The target is a bacterial S-adenosylmethionine decarboxylase proenzyme, the precursor of an enzyme of polyamine biosynthesis. The site lies mainly on its β-strands, with some loop and helix residues, and mixes hydrophobic side chains with histidines and acidic residues.

Target sequence: MNQRPLTSHHLSGIVPLQESIKKMGAAELTCLLKEAVKQSGLDVMADVAVDFAPHGASAVVVLKESHAAVHIWPEHESATIDIHVCDYMSDNLSKARLLAQALSQSLSGHSRQEHCRWNELTMQ

Starting minibinder, 88 residues: GSDRASATVKSPSAAEQIIRMLLSTIFMASMNDEDALEAFREAKTPGDFLKLVERLEKRVASQGSSRRAEILKRELAILRALIEAMES

The two are predicted to dock like this:
């Protein structure tokens, strides 16, 4: 009796790194990601972060039927970002776009339209 | 060696939630492997998830060097760390 397909949105980005971010470890990256999520009107339900040797860190947060991940690649002077949200009864695409902008700003010092590469994909 | 990943999660159930979300994203993105997808649907234990991660690692290793392969390798390392946390 499901009359309505569930829409999902995937925003993927590659952003350059500010110098202050290049050496960020897992704990600091988690805080950065969770703050950006809260500012975008999304709620964190769970998180994990990992330090990689010799350098780099990743953080993932679980949202309600959604998640976001940030990977720091100092050797490429960039971060990769993946945001996946579902749009059932609310406008989660708008919130995902706010998150993409917040992460672009905090990681690179630029808006998502400047020096950042972003793709959006919508699926049913 | 000196190259290792370590994960911090609040609980084994949080680890499982994250494992399922990451695997779902990997399969949605491009993994056209019907046997692996069936194994994912039936996975329940840390051992089940580990077998699946090992299968995916072999597929990534058979690919050449690429940016996408690097990202997948990191995500699979995160999954291994989470599976270990799920067992605790």
């Amino acid at each position: 009796m499901n009359q309505r397909p569930l829409t999902s949105h995937h925003l993927s980005g590659i952003v350059p790194l500010q110098e202050s971010i290049k050496k960020m470890g897992a704990a600091e990256l988690t805080c950065l990601l969770k703050e950006a999520v809260k500012q975008s009107g999304l709620d964190v339900m769970a998180d994990v972060a990992v330090d990689f040797a010799p350098h780099g860190a990743s953080a993932v947060v679980v949202l309600k039927e959604s998640h976001a991940a940030v990977h720091i690649w100092p050797e490429h002077e960039s971060a990769t970002i993946d945001i996946h949200v579902c749009d059932y009864m609310s406008d989660n695409l708008s919130k995902a776009r706010l998150l993409a902008q917040a992460l672009s700003q905090s990681l690179s010092g630029h808006s998502r339209q400047e020096h950042c590469r972003w793709n959006e994909l919508t699926m049913q | 060696g000196s190259d290792r990943a370590s994960a911090t999660v609040k609980s084994p159930s949080a680890a499982e939630q994250i494992i399922r979300m990451l695997l779902s994203t990997i399969f949605m993105a491009s993994m056209n492997d019907e046997d692996a997808l069936e194994a994912f649907r039936e996975a329940k234990t840390p051992g089940d998830f580990l077998k699946l991660v090992e299968r995916l690692e072999k597929r990534v290793a058979s690919q050449g060097s690429s940016r996408r392969a690097e990202i997948l390798k990191r995500e699979l390392a995160i999954l291994r760390a989470l599976i270990e946390a799920m067992e605790s």

All structures are predicted, and each effect comes from comparing computed interface scores, not from measurement. Each trial mutates the template, meaning the best design so far. Target residues are identified as such, and all others belong to the binder.

## Trial 1: positions 7, 10 and 67

The mutations are Ala7 to Gly, Lys10 to Asn and Arg67 to His. Ala7, in strand 1, grazes target Val48 through Val50, and loop residue Lys10 lies near the similarly charged target Lys34. Arg67, in helix 4, rests on target His76 and hydrogen-bonds to target Ser78.

The variant scores below the template. Asn10 has no lasting contact, Gly7 and His67 only brush the target, and Glu70 loses its hydrogen bond to target His76. These losses may outweigh any relief of charge repulsion.

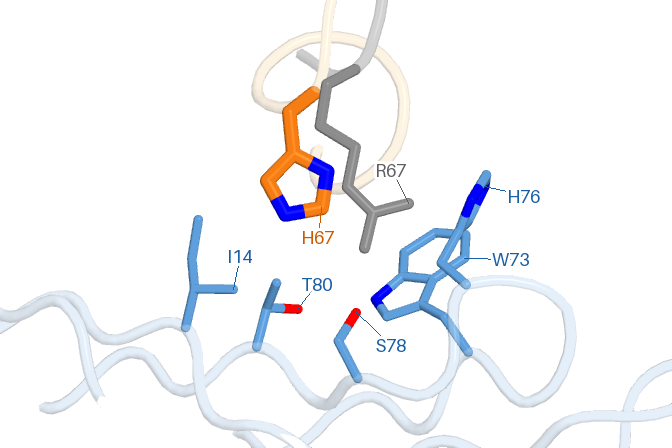
Arg67 (gray) to His (orange), with target Ile14, Trp73, His76, Ser78 and Thr80 in blue. Here and below, any dashes link polar atoms that lie close in one sampled model; the text goes by what most predictions agree on, which may be fewer bonds.

## Trial 2: position 77

Ala77 to Tyr enlarges a helix 4 residue that just reaches target Phe52. Predicted affinity is essentially unchanged, and the template stays. Tyr77 lies against target Phe52 while Ala5 loses that contact, so one interaction may simply replace another.

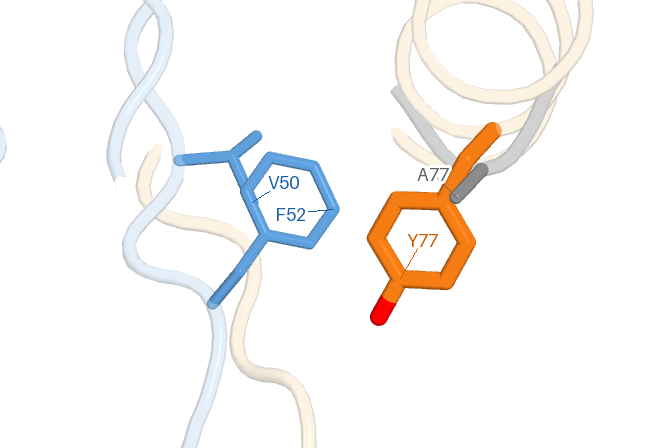
Ala77 to Tyr, with target Val50 and Phe52.

## Trial 3: positions 2, 77 and 82

Ser2 to Met, Ala77 to Phe and Leu82 to Ile are combined. Ser2 and Ala77 lightly touch target Ala53 and Phe52, respectively, and Leu82 sits against target Val48.

The set is computed to be unfavorable. Phe77 engages target Phe52, Ile82 retains target Val48, and Met2 remains peripheral. Packing lost at Val9, Ile18 and Thr25 may outweigh the gains, but no single mutation can be blamed.

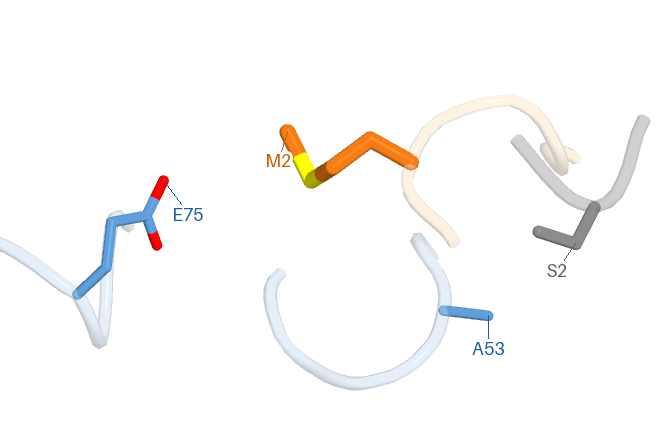
Ser2 to Met near target Ala53 and Glu75, with the old binder overlaid on the new pose.

## Trial 4: positions 28, 67 and 82

This trial makes Met28 to Ala, Arg67 to Tyr and Leu82 to Phe. Met28, in helix 1, skims target Ser8 and Met123; Arg67 contacts target His76 and Ser78, and Leu82 meets target Val48.

Predicted affinity is lower. The binder shifts, placing Tyr67 on target Trp73 and His76 and Phe82 on target Ala46 and Val48, while Ala28 has no stable contact. The rings may be hard to accommodate, since Val9 and Ile18 both leave target Val48.

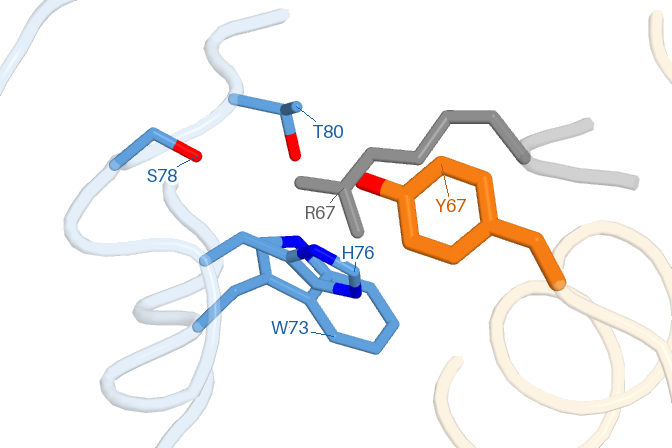
Arg67 to Tyr, with target Trp73, His76, Ser78 and Thr80.

## Trial 5: positions 67 and 74

Arg67 to Ser and Arg74 to Ser shorten two helix 4 side chains. Arg67 meets target His76 and Ser78. Arg74 lies against target Phe52, His71 and Trp73, and hydrogen-bonds to target Ser58 and the backbone of target Ala57 and Ile72.

The variant scores far below the template and cannot be placed reliably on the target. Loss of the Arg74 network, which serine is too short to span, is a plausible cause, although the mutations are not separated.

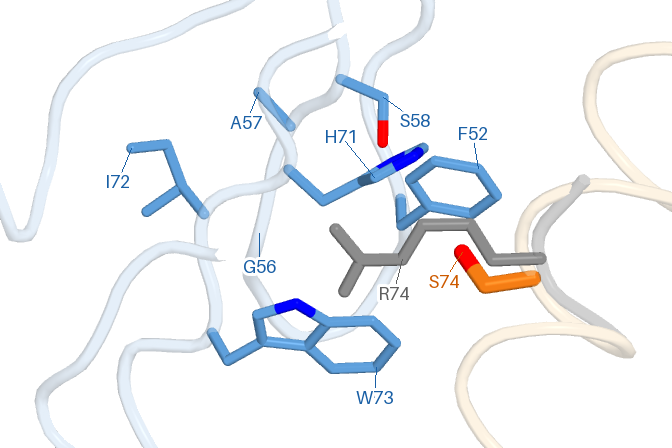
Arg74 to Ser, overlaid on the earlier pose, with target Phe52, Ala57, Ser58, His71, Ile72 and Trp73.

## Trial 6: positions 3, 22 and 75

The mutations are Asp3 to Trp, Leu22 to Phe and Glu75 to Gln. Asp3, in the N-terminal loop, grazes target Ala53; Leu22, in helix 1, brushes target Val60; and Glu75, in helix 4, sits near the similarly charged target Asp82.

The result is computed to be about neutral and is not retained. In a shifted pose, Trp3 meets target Phe52 and Ala53, Phe22 meets target His67, and Gln75 has no lasting partner. Strand 1 gains backbone hydrogen bonds, but packing lost at Ala5, Val9 and Ile18 may cancel the gains.

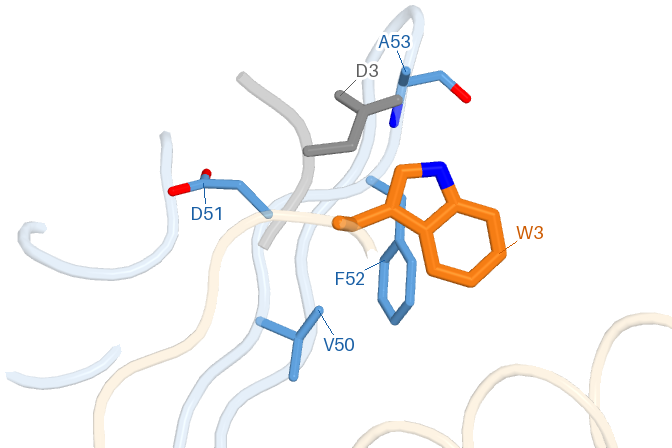
Asp3 to Trp beside target Val50 through Ala53, with the old binder overlaid on the new pose.

## Trial 7: positions 7 and 71

Ala7 to Arg accompanies Ile71 to Tyr. Ala7 skims target Val48 through Val50, and Ile71, in helix 4, rests on target Thr80. The pair scores below the template. No dependable pose emerges, so contacts cannot explain the result, though either larger side chain might crowd the interface.

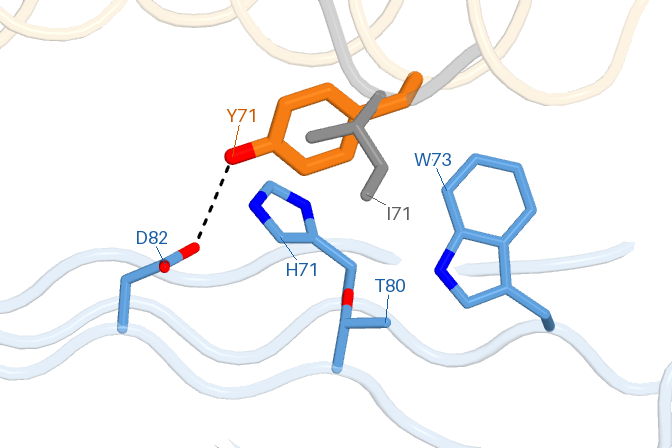
Ile71 to Tyr, with target His71, Trp73, Thr80 and Asp82.

## Trial 8: position 25

Thr25 to Val alters a helix 1 residue that touches and hydrogen-bonds to target His67. Predicted affinity is much lower, and the binder's placement becomes uncertain. Valine is about the same size but has a methyl in place of the hydroxyl, which suggests that the polar group matters here.

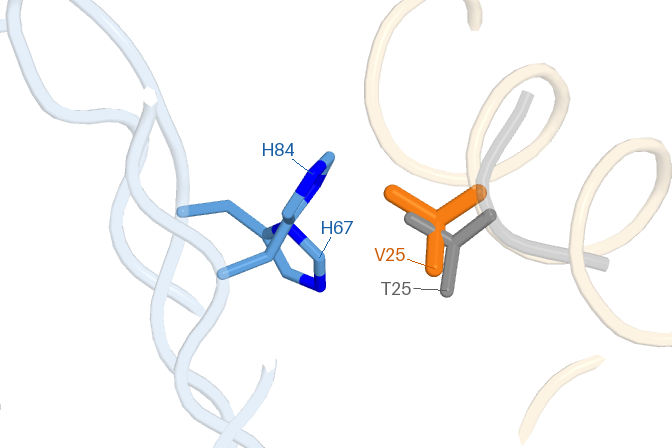
Thr25 to Val, with target His67 and His84.

## Trial 9: positions 8 and 21

Thr8 to Asn is paired with Met21 to His. Thr8, in strand 1, lightly touches target Asp47 through Ala49, and Met21, in helix 1, rests on target Ser66.

The variant scores above the template and replaces it. His21 retains target Ser66 and adds packing and a hydrogen bond to target His67. Asn8 and Arg4 form backbone hydrogen bonds with target Asp47 and Asp51, respectively, and Asp3 engages target Phe52 and Ala53. Both strand pairing and the new polar contact may contribute, despite some lost packing.

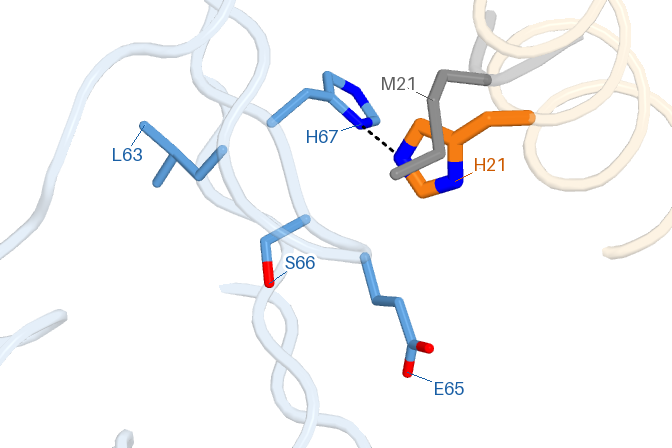
Met21 to His, with target Leu63, Glu65, Ser66 and His67.

## Trial 10: positions 6, 7 and 70

This trial makes Ser6 to Tyr, Ala7 to Leu and Glu70 to Lys. In the template, Ser6 pairs backbone to backbone with target Ala49, Ala7 contacts target Val48, and Glu70, in helix 4, lies on target Trp73.

The combination is computed to be favorable and is carried forward. All those contacts persist, while Tyr6 adds packing against target Ala26 and Asp51 and a hydrogen bond to the latter. Arg67 now meets target Ile14. Tyrosine's reach, leucine's larger hydrophobic surface and the charge reversal could each help.

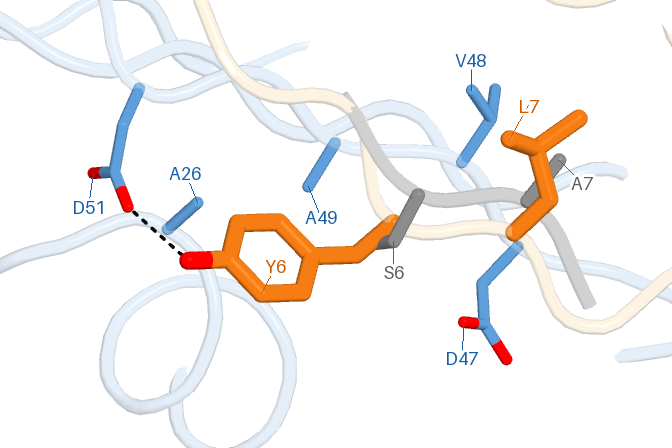
Ser6 to Tyr and Ala7 to Leu, with target Ala26, Asp47, Val48, Ala49 and Asp51.

## Trial 11: positions 70 and 78

Lys70 to Glu, a reversion, comes with Ile78 to Leu in the same helix. Lys70 contacts target Trp73, and Ile78 sits against target Val48 and Val60.

Predicted affinity is far lower. Glu70 still meets target Trp73, but Leu78 moves to target Ala49 and Val50, and Thr25 loses its packing on target His67 and His84. Different branching at position 78 may unsettle the helices, though the charge change could also matter.

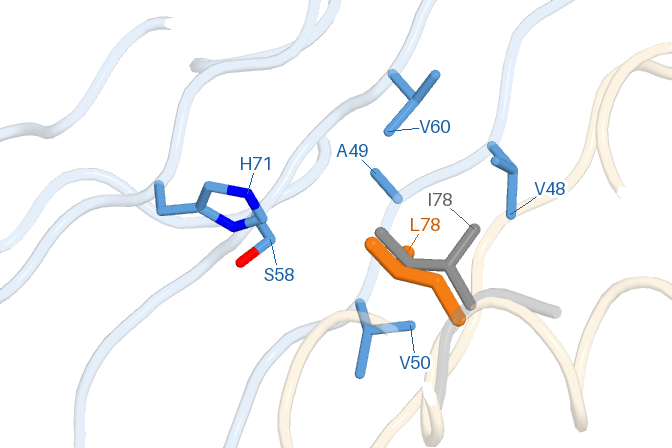
Ile78 to Leu, with target Val48, Ala49, Val50 and Val60.

## Trial 12: position 29

Ala29 to His changes a helix 1 residue with no persistent target contact. Predicted affinity is higher, and the variant becomes the template. His29 lies against target His10, His84 and Met123, so the ring probably extends the interface to a patch that alanine cannot reach.

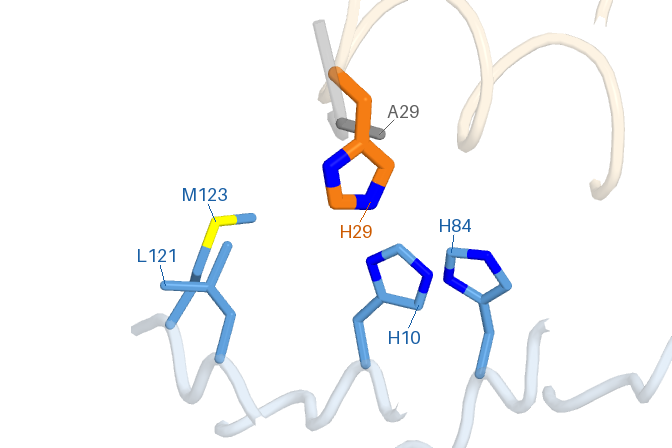
Ala29 to His, with target His10, His84, Leu121 and Met123.

## Trial 13: positions 8 and 22

The mutations are Asn8 to Glu and Leu22 to Met. Asn8 pairs with the backbone of target Asp47, and Leu22 rests on target His67.

The pair is computed to be strongly unfavorable. Glu8 loses the backbone bond and puts negative charge beside target Asp47, Tyr6 releases target Asp51, and Met22 contacts target Val60. Repulsion plausibly loosens the strand, although Met22 may share responsibility.

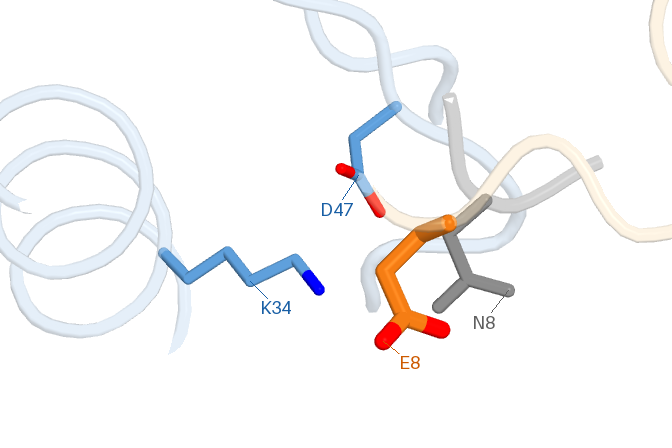
Asn8 to Glu, with target Lys34 and Asp47.

## Trial 14: positions 4 and 28

Arg4 to Lys accompanies Met28 to Phe. Arg4, in strand 1, pairs with the backbone of target Asp51, and Met28 contacts target Met123.

This variant scores below the template. Lys4 keeps the backbone bond, and Phe28 spreads over target His10, Leu121 and Met123. However, Leu22 and Thr25 lose packing on target His67, and His29 leaves target His84, suggesting that the ring displaces helix 1.

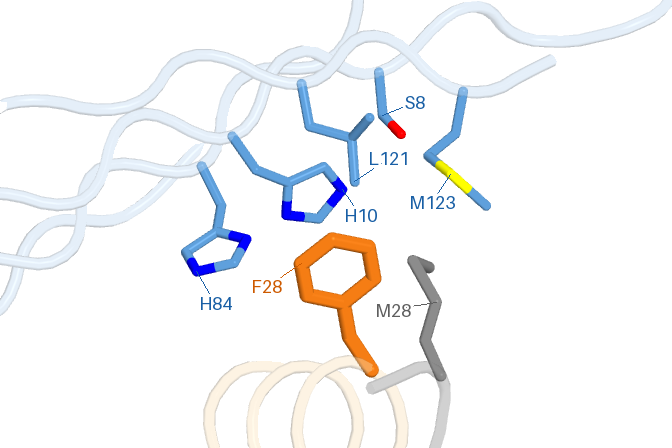
Met28 to Phe, with target Ser8, His10, His84, Leu121 and Met123.

## Trial 15: positions 27, 67 and 80

Phe27 to Arg, Arg67 to Ile and Arg80 to Ala are combined. Arg67 touches target Ile14, whereas Phe27 in helix 1 and Arg80 in helix 4 have no lasting target contact.

The set scores far below the template. Ile67 meets target Trp73 and Thr80, Glu75 gains a hydrogen bond to target His71, and positions 27 and 80 remain disengaged. The contacts do not explain so large a drop; an effect on the binder's own fold is possible.

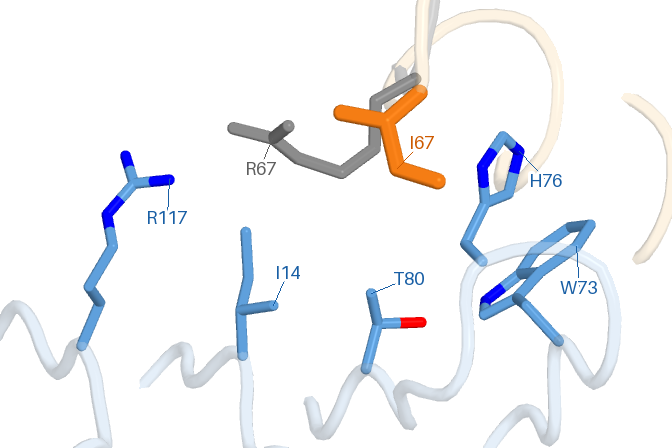
Arg67 to Ile, with target Ile14, Trp73, His76, Thr80 and Arg117.

## Trial 16: position 28

Met28 to Tyr, made alone, replaces the side chain resting on target Met123. It is computed to be unfavorable. Tyr28 covers target His10, Leu121 and Met123, but Leu22 and Thr25 lose packing on target His67, and Thr25 also on target His84. The resemblance to trial 14 suggests that an aromatic ring here gains contacts at its neighbors' expense.

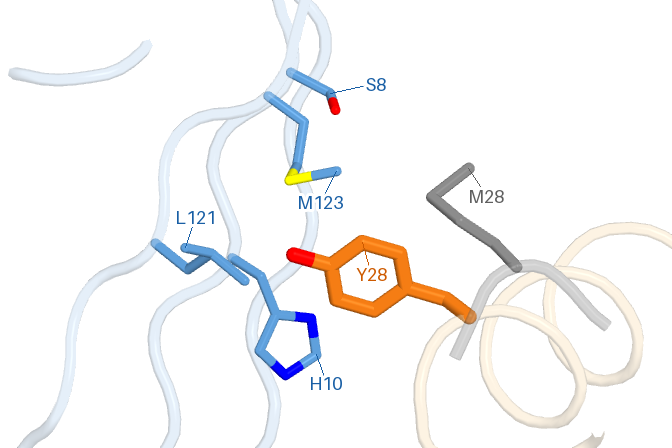
Met28 to Tyr, with target Ser8, His10, Leu121 and Met123.

## Trial 17: position 25

Thr25 to Asp puts a carboxylate where threonine lies against target His67 and His84. Predicted affinity is lower. Asp25 hydrogen-bonds to both histidines but packs against only target His67; Leu22 loses that same residue, and Ile78 loses target Val60. Together with trial 8, this suggests that both threonine's shape and its neutral hydroxyl matter.

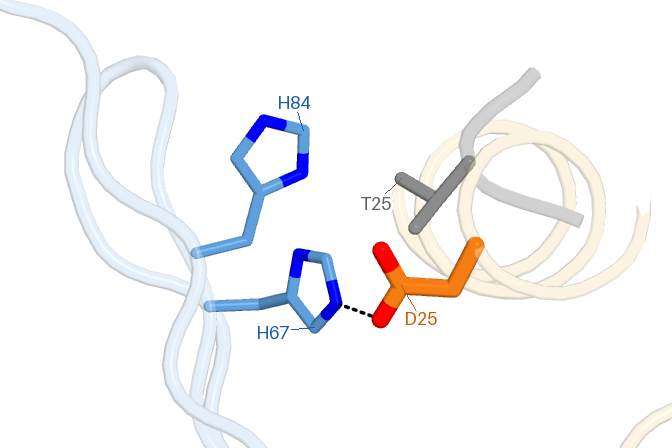
Thr25 to Asp, with target His67 and His84.

## Final design and site preferences

The best design is that of trial 12, which scores far above the start and has a confidently predicted interface. It carries Ser6 to Tyr, Ala7 to Leu, Thr8 to Asn, Met21 to His, Ala29 to His and Glu70 to Lys.

Final sequence: GSDRAYLNVKSPSAAEQIIRHLLSTIFMHSMNDEDALEAFREAKTPGDFLKLVERLEKRVASQGSSRRAKILKRELAILRALIEAMES

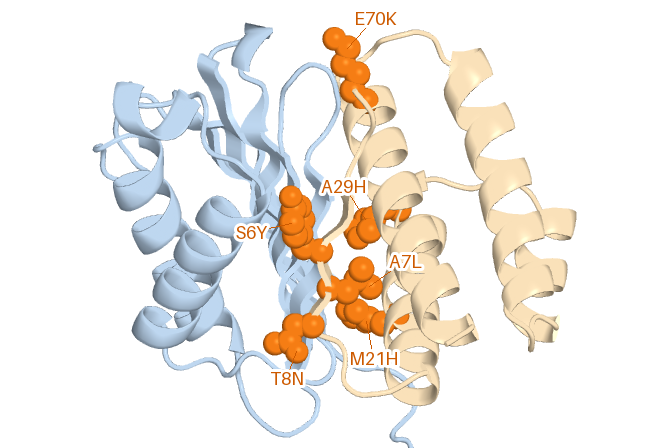
The final complex, with the target pale blue, the binder pale orange and side chains that differ from the start as orange spheres.

The predictions favor a binder strand whose positions 4, 6 and 8 pair with the backbone of target Asp51, Ala49 and Asp47. Its preferred form has tyrosine at 6, a hydrophobic residue at 7 against target Val48, and a neutral residue at 8.

In helix 1, they favor polar side chains that also pack against the target's histidines: His21 and Thr25 at target His67, and His29 at target His10 and His84. Single mutations support Thr25 and His29, as well as flexible methionine over tyrosine at 28.

In helix 4, the favored arrangement keeps the long, hydrogen-bonding Arg74 among target Phe52, His71 and Trp73, basic residues at 67 and 70, and aliphatic Ile71, Ile78 and Leu82. These preferences, like those for the strand and His21, rest on combined mutations.

The predictions argue against an acid beside target Asp47, an aromatic ring at 28, valine or aspartate at 25, and shortening Arg67 and Arg74 together. Added bulk is favored where it reaches new target surface without dislodging neighboring contacts.